The target is a stress-response A/B barrel domain-containing protein from Streptomyces.

Target sequence: MIRHTVLFRFRPEVDWSDARARAAEAATAGHPDHIEEILGWEFGRNMTERPVAYDFALIGTFADRGAVDRYLVHPDHVRGVELWKEIATWVVADFAVA

Starting antibody Fv, numbered sequentially along each chain: VH: QVQLQESGPGLVKPSQTLSLTCTVSGYSITSVVQWNWIRQHPGKGLEWIGYIFFDEYTNYNPSLKSRVTISRDTSKNQFSLKLSSVTAADTAVYYCARRDGLLDYWGQGTLVTVSS VL: DVVMTQSPLSLPVTLGQPASISCRSSQSLVNPDGYLDLEWFQQRPGQSPRLLIYGASYRLSGVPDRFSGSGSGTDFTLKISRVEAEDVGVYYCYQNWESPYTFGQGTKLEIK

Predicted complex (target, then binder):
Amino acid sequence: MIRHTVLFRFRPEVDWSDARARAAEAATAGHPDHIEEILGWEFGRNMTERPVAYDFALIGTFADRGAVDRYLVHPDHVRGVELWKEIATWVVADFAVA
Amino acid sequence: QVQLQESGPGLVKPSQTLSLTCTVSGYSITSVVQWNWIRQHPGKGLEWIGYIFFDEYTNYNPSLKSRVTISRDTSKNQFSLKLSSVTAADTAVYYCARRDGLLDYWGQGTLVTVSS
Amino acid sequence: DVVMTQSPLSLPVTLGQPASISCRSSQSLVNPDGYLDLEWFQQRPGQSPRLLIYGASYRLSGVPDRFSGSGSGTDFTLKISRVEAEDVGVYYCYQNWESPYTFGQGTKLEIK
Repeated sequence: MIRHTVLFRFRPEVDWSDARARAAEAATAGHPDHIEEILGWEFGRNMTERPVAYDFALIGTFADRGAVDRYLVHPDHVRGVELWKEIATWVVADFAVA
Repeated sequence: QVQLQESGPGLVKPSQTLSLTCTVSGYSITSVVQWNWIRQHPGKGLEWIGYIFFDEYTNYNPSLKSRVTISRDTSKNQFSLKLSSVTAADTAVYYCARRDGLLDYWGQGTLVTVSS
Repeated sequence: DVVMTQSPLSLPVTLGQPASISCRSSQSLVNPDGYLDLEWFQQRPGQSPRLLIYGASYRLSGVPDRFSGSGSGTDFTLKISRVEAEDVGVYYCYQNWESPYTFGQGTKLEIK
């Protein structure tokens, strides 16, 4: 299985009071309802005040690399990416688990 | 079925304000999507003008932003383009388009000619 | 701004033959998760643009399978495996990676 890990950091003018940030969060939360490749889905807002901390994290579980690839181009995910890229930047780490 | 239709004057005099409206049917303009204006110059390609988002956030092409206003009227399910101080260079076919992650619904287009 | 450069600008093709259109971006269009912010549009004579391909290589539902897209980072190709009469029109690539979002100049496909 593959663990798909994403950390989002808001652009300087954005915080959680921004309706766009809440819309992006809602889109991410909704992905499992539309994308059958998702086997596990965990996410949340950052709760610490460290200088290096990002603002939002998600962890997805997928069967294999093909499932991740199909998820990435699924129209629901494409919609989610568009919402995030207007207000944030992000980094990704995908790693194998048993 | 989702439909977008542009409307407005086909002829505008130089230095005036070009004003167009896009009427949306079969879909709510308050949905979390981008409502775009795109234009096509005669004998030239397509140019993105800008969009308005569900929360009225706007994003404009920097080349036009001093002259452009995009707004919406939720009671009429419409969004609008205003382009001030027009010149002959603003003569184009103007399209409205919906982007829900993909730019997949376009209006029919309306020609606006800027001429004395 | 991201500049999108298409070639050729004019493409005469014999019916039933393949066609290939190139698009190059001045910057990489890769999102952090590997998705390519590149779309292809078709504009038939007298019609509004129609989305064909998204993510550089994924056909929109209802687009014939003779259309295919490929590419990486900055170099993209739209192919038509067998040109039909209805394929006449202008083809545009479009980047949605960075505002202002920009189109290529267009490639006019004609039957010779």

All structures and binding outcomes here are computational predictions, and none has been measured experimentally.

## Step 1: VL N96Y

VL N96, in CDR-L3, hydrogen-bonds to target E82 and makes a backbone hydrogen bond with target K85. Swapping it for tyrosine is predicted to be harmful, so the starting design remains the baseline. Y96 keeps only the K85 bond, suggesting that the small amide suits E82 better than a bulky ring does.

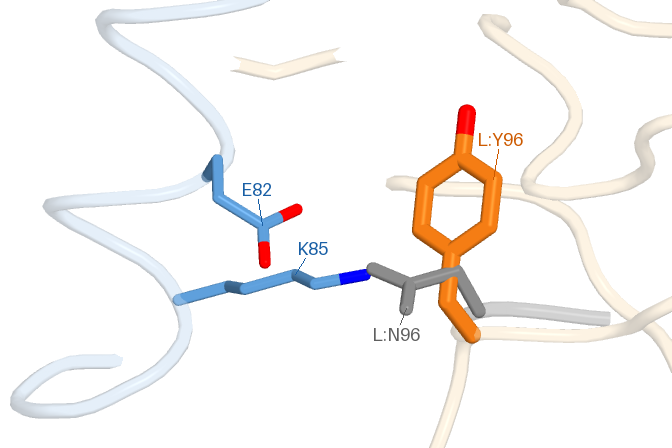
VL N96Y beside target E82 and K85, with the old side chain gray, the new one orange and target residues blue. The close-ups each come from a single predicted structure, whose polar contacts are dashed; only those that persist from model to model count as bonds in the text.

## Step 2: VH Q34F and VL W97Y

VH Q34, in CDR-H1, grazes target E82 and E86, while VL W97, in CDR-L3, grazes target K85. The pair is predicted to be helpful and enters the baseline. F34 packs against target E82, L83 and E86, VH Y51 gains packing on E86, and VL Y97 remains marginal. Fuller coverage of this helix is the likely benefit, although neither swap is tested alone.

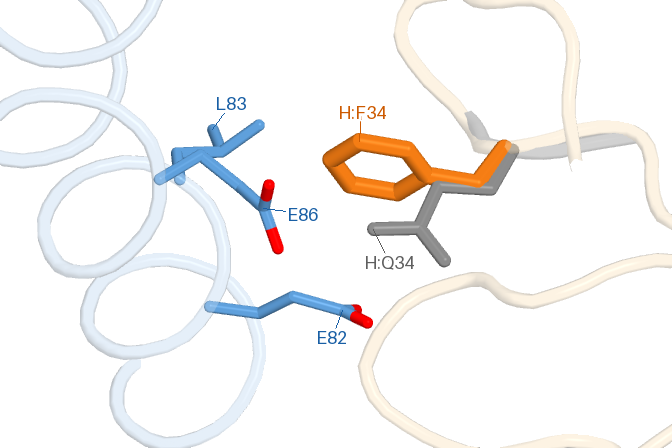
VH Q34F with target E82, L83 and E86.

## Step 3: VH D55L and G101I

In CDR-H2, VH D55 rests on target A19, close to the like-charged D18. In CDR-H3, the VH G101 backbone hydrogen-bonds to target E82. Together the swaps are predicted to be very harmful and are dropped. L55 hardly reaches A19, while I101 exchanges the backbone bond for packing on target P75, V78 and R79. VH F54 and Y57 gain contacts, but VH V32 leaves target L83. The branched side chain at 101 may displace the binder, though D55L could also contribute.

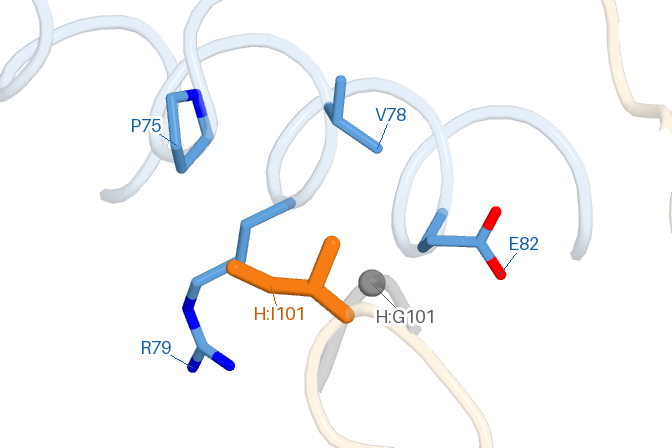
VH G101I with target P75, V78, R79 and E82.

## Step 4: VH D100V

VH D100, in CDR-H3, forms a salt bridge with target R79. Valine here is predicted to be harmful, and the baseline stands. V100 packs on R79 but cannot pair with its charge, and neighboring VH G101 loses its bond to target E82. Nonpolar contact appears to be a poor substitute for these polar interactions.

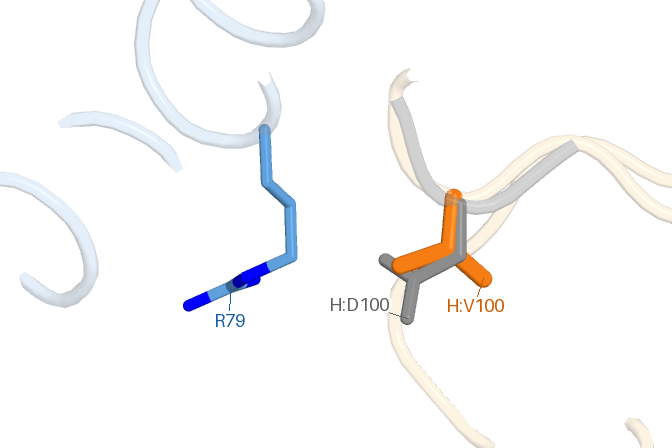
VH D100V beside target R79.

## Step 5: VL D33H

VL D33, in CDR-L1, lies against target L72. The histidine swap is predicted to be harmful and is not kept. H33 packs on target L72, H77 and W90 and hydrogen-bonds to W90, while the bond from VH G101 to target E82 disappears. The added contacts evidently do not compensate, perhaps because this site prefers an acid.

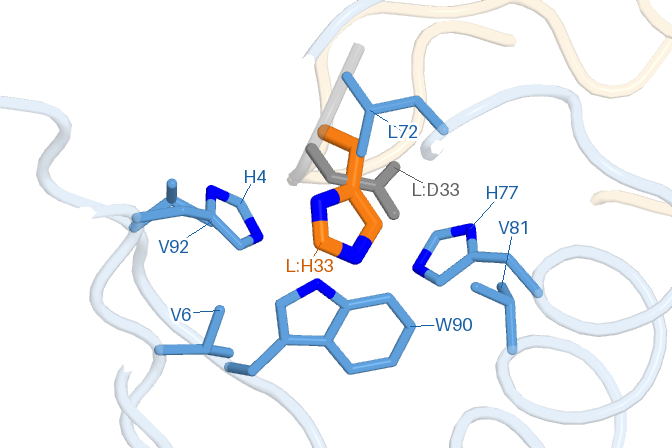
VL D33H among target H4, V6, L72, H77, V81, W90 and V92.

## Step 6: VL Y58L

VL Y58, in CDR-L2, packs on target V73. Leucine is predicted to be harmless but brings no clear gain, so the baseline retains tyrosine. L58 also covers V73, suggesting that this hydrophobic contact needs neither a ring nor a hydroxyl.

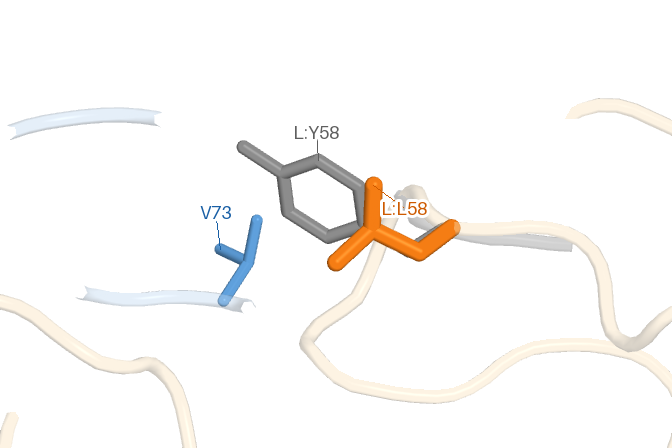
VL Y58L beside target V73.

## Step 7: VH F34W

VH F34 sits against target E82, L83 and E86. Enlarging it to tryptophan is predicted to be harmful, and phenylalanine stays. W34 no longer packs on E86, VH V32 loses L83, and VH G101 loses its bond to E82. The indole is probably too large to let its neighbors settle against the helix.

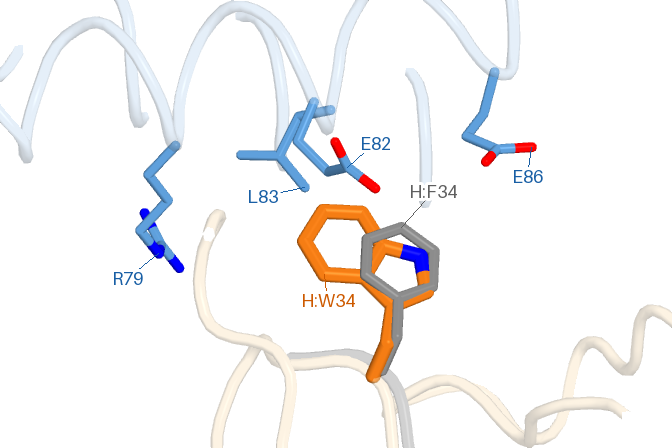
VH F34W with target R79, E82, L83 and E86.

## Step 8: VH D55W and G101M

VH D55 contacts target A19 near D18, and VH G101 bonds to target E82 through its backbone. This combination is predicted to be very harmful and is discarded. The complex cannot be modelled reliably, so no new contacts can be assigned. As in step 3, added bulk may obstruct docking, but the two positions cannot be separated.

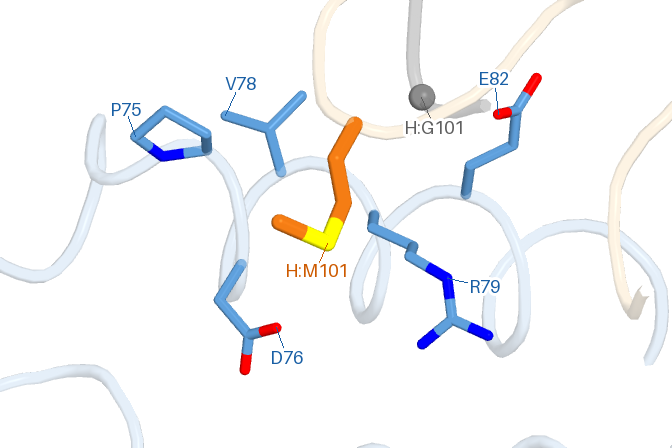
VH G101M, with the variant overlaid on the earlier design's pose, near target P75, D76, V78, R79 and E82.

## Step 9: VH F53A and VL Y35H

VH F53, in CDR-H2, packs on target R20 and L83, and VL Y35, in CDR-L1, on target V78. Replacing both is predicted to be very harmful, leaving the baseline unchanged. A53 has no consistent contact, and H35 only brushes target L72, V73 and V78. VH F54 and D55 gain packing on R20, but VH D100 and G101 lose their polar links to the target. Reduced hydrophobic coverage at either site or both is the likely cause.

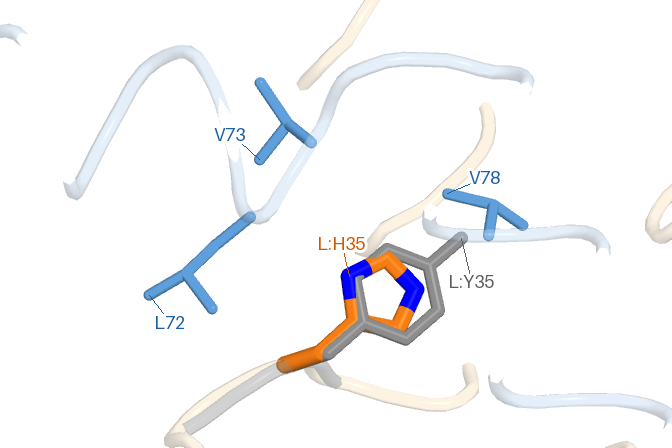
VL Y35H with target L72, V73 and V78.

## Step 10: VL D37S

VL D37, in CDR-L1, forms a salt bridge with target K85. Serine is predicted to be harmless, though without advantage it is not adopted. S37 makes no stable contact, and the bond from VH G101 to target E82 also goes. Neither interaction appears essential in this setting.

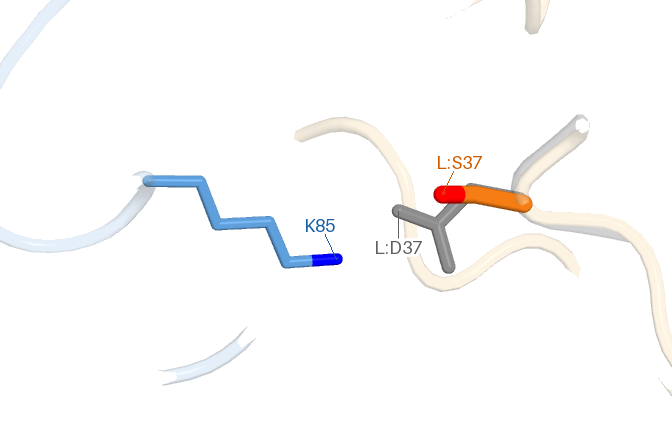
VL D37S near target K85.

## Step 11: VL Y54L

In the baseline, framework residue VL Y54 only skims target V73 and V78. Swapping it for leucine is predicted to be harmful, so tyrosine remains. L54 packs on V78, which does not explain the decline. One possibility is the missing hydroxyl, since Y54 hydrogen-bonds to the V73 backbone in the starting design.

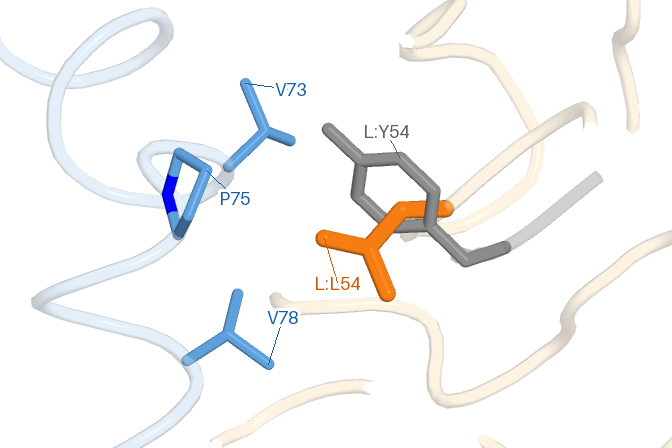
VL Y54L with target V73, P75 and V78.

## Step 12: VL D37E

VL D37 pairs with target K85. Lengthening it to glutamate is predicted to be helpful, and the swap joins the baseline. E37 keeps the salt bridge, while nearby VL D33 gains packing and a hydrogen bond with target W90. Given that serine is tolerated, the benefit may come from a longer reach that seats CDR-L1 better, rather than from charge alone.

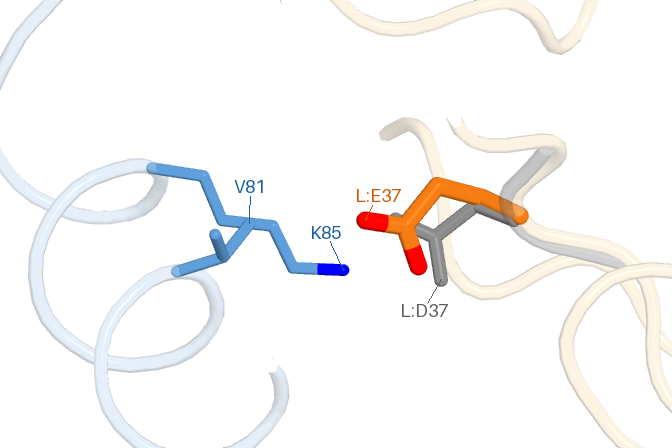
VL D37E with target V81 and K85.

## Step 13: VH Y57Q and N59H

In CDR-H2, VH Y57 packs on target R20, and VH N59 lightly touches target E86. The double swap is predicted to be harmful and is set aside. Q57 retains packing and adds a hydrogen bond to R20, while H59 stays peripheral. VL Y54 gains a bond to the target V73 backbone, but VH Y51 and R99 lose packing on target E86 and E82, respectively, and VL E37 approaches the like-charged E82. A poorer fit along this helix may outweigh the new bonds.

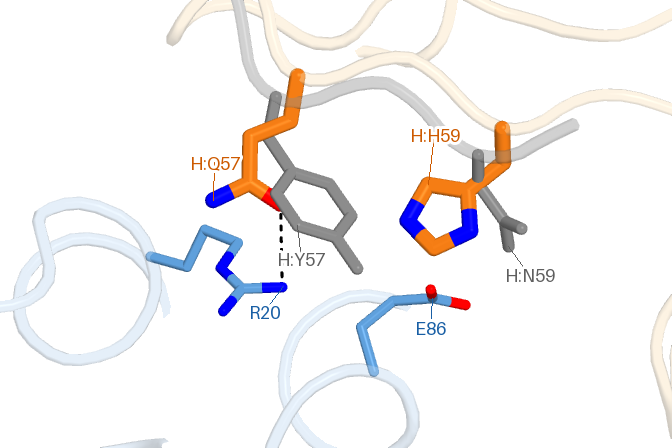
VH Y57Q and N59H with target R20 and E86.

## Step 14: VL D33L and Y101K

VL D33 packs on target L72 and W90 and hydrogen-bonds to W90, while VL Y101, in CDR-L3, hydrogen-bonds to target E86. These swaps are predicted to be very harmful, and neither is kept. L33 extends its packing to target V92, but both hydrogen bonds vanish and K101 lies near the positive target K85. VH Y51 and R99 lose packing, although VH D55 gains a salt bridge with target R20. Charge repulsion and the lost bonds plausibly both contribute.

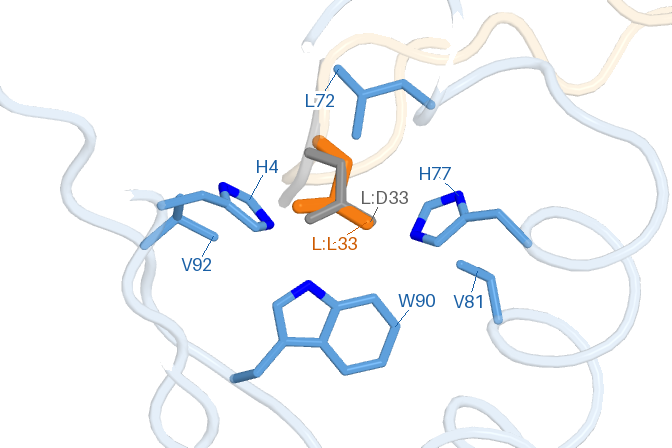
VL D33L among target H4, L72, H77, V81, W90 and V92.

## Step 15: VL D33E and Y58V

VL D33 contacts target L72 and W90, and VL Y58 covers target V73. The pair is predicted to be helpful and becomes part of the baseline. E33 gives up W90, hydrogen-bonds to target H4 and H77, and packs on H4 and L72. V58 still covers V73, and VL Y54 bonds to that residue's backbone. The longer acid reaching both histidines is a plausible explanation, but its effect is not isolated.

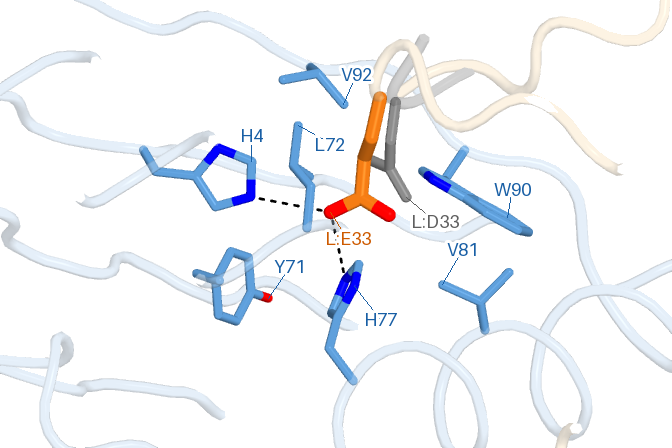
VL D33E among target H4, Y71, L72, H77, V81, W90 and V92.

## Final design

The best design overall carries VH Q34F and VL D33E, D37E, Y58V and W97Y. It is predicted to bind far better than the start, with a confidently modelled interface.

Final sequence: VH: QVQLQESGPGLVKPSQTLSLTCTVSGYSITSVVFWNWIRQHPGKGLEWIGYIFFDEYTNYNPSLKSRVTISRDTSKNQFSLKLSSVTAADTAVYYCARRDGLLDYWGQGTLVTVSS VL: DVVMTQSPLSLPVTLGQPASISCRSSQSLVNPEGYLELEWFQQRPGQSPRLLIYGASVRLSGVPDRFSGSGSGTDFTLKISRVEAEDVGVYYCYQNYESPYTFGQGTKLEIK

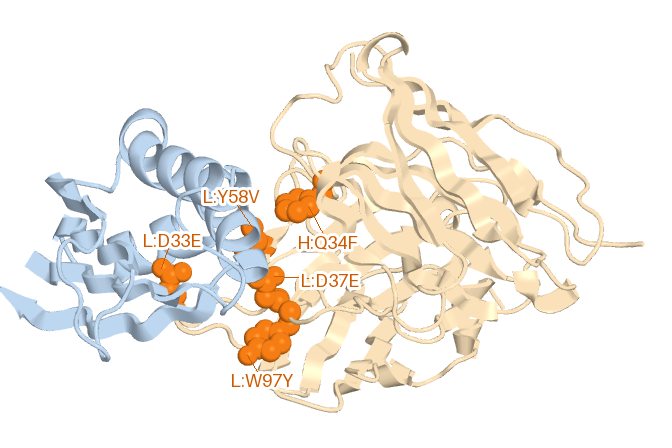
The final complex, with the target pale blue, the binder pale orange and side chains that differ from the start as orange spheres.

## What the target wants

The predictions favor aromatic packing and polar partners along the target helix bearing E82, L83, K85 and E86. Phenylalanine suits VH 34, with VH V32 and F53 also covering L83. VH R99 pairs with E82, VH Y51 and VL Y101 hydrogen-bond to E86, and glutamate at VL 37 pairs with K85. VH G101 and VL N96 supply backbone bonds. Aspartate is favored over valine at VH 100, although its salt bridge is not evident in the final model.

On one flank, VH F53, F54 and Y57 cover target A19, R20 and A23. On the other, the best model has VL E33 reaching target H4 and H77, VL P32 on target W90, and tyrosines at VL 35 and 54 against target V73 and V78. A smaller hydrophobic residue suffices at VL 58.

The predictions disfavor tryptophan at VH 34, tyrosine at VL 96, histidine at VL 33 and leucine at VL 54. Paired swaps also argue against adding bulk at VH 55 and 101, shrinking the aromatics at VH 53 and VL 35, or placing a positive charge beside target K85. Extra local contacts are not enough, particularly when they disturb the fit along the central helix.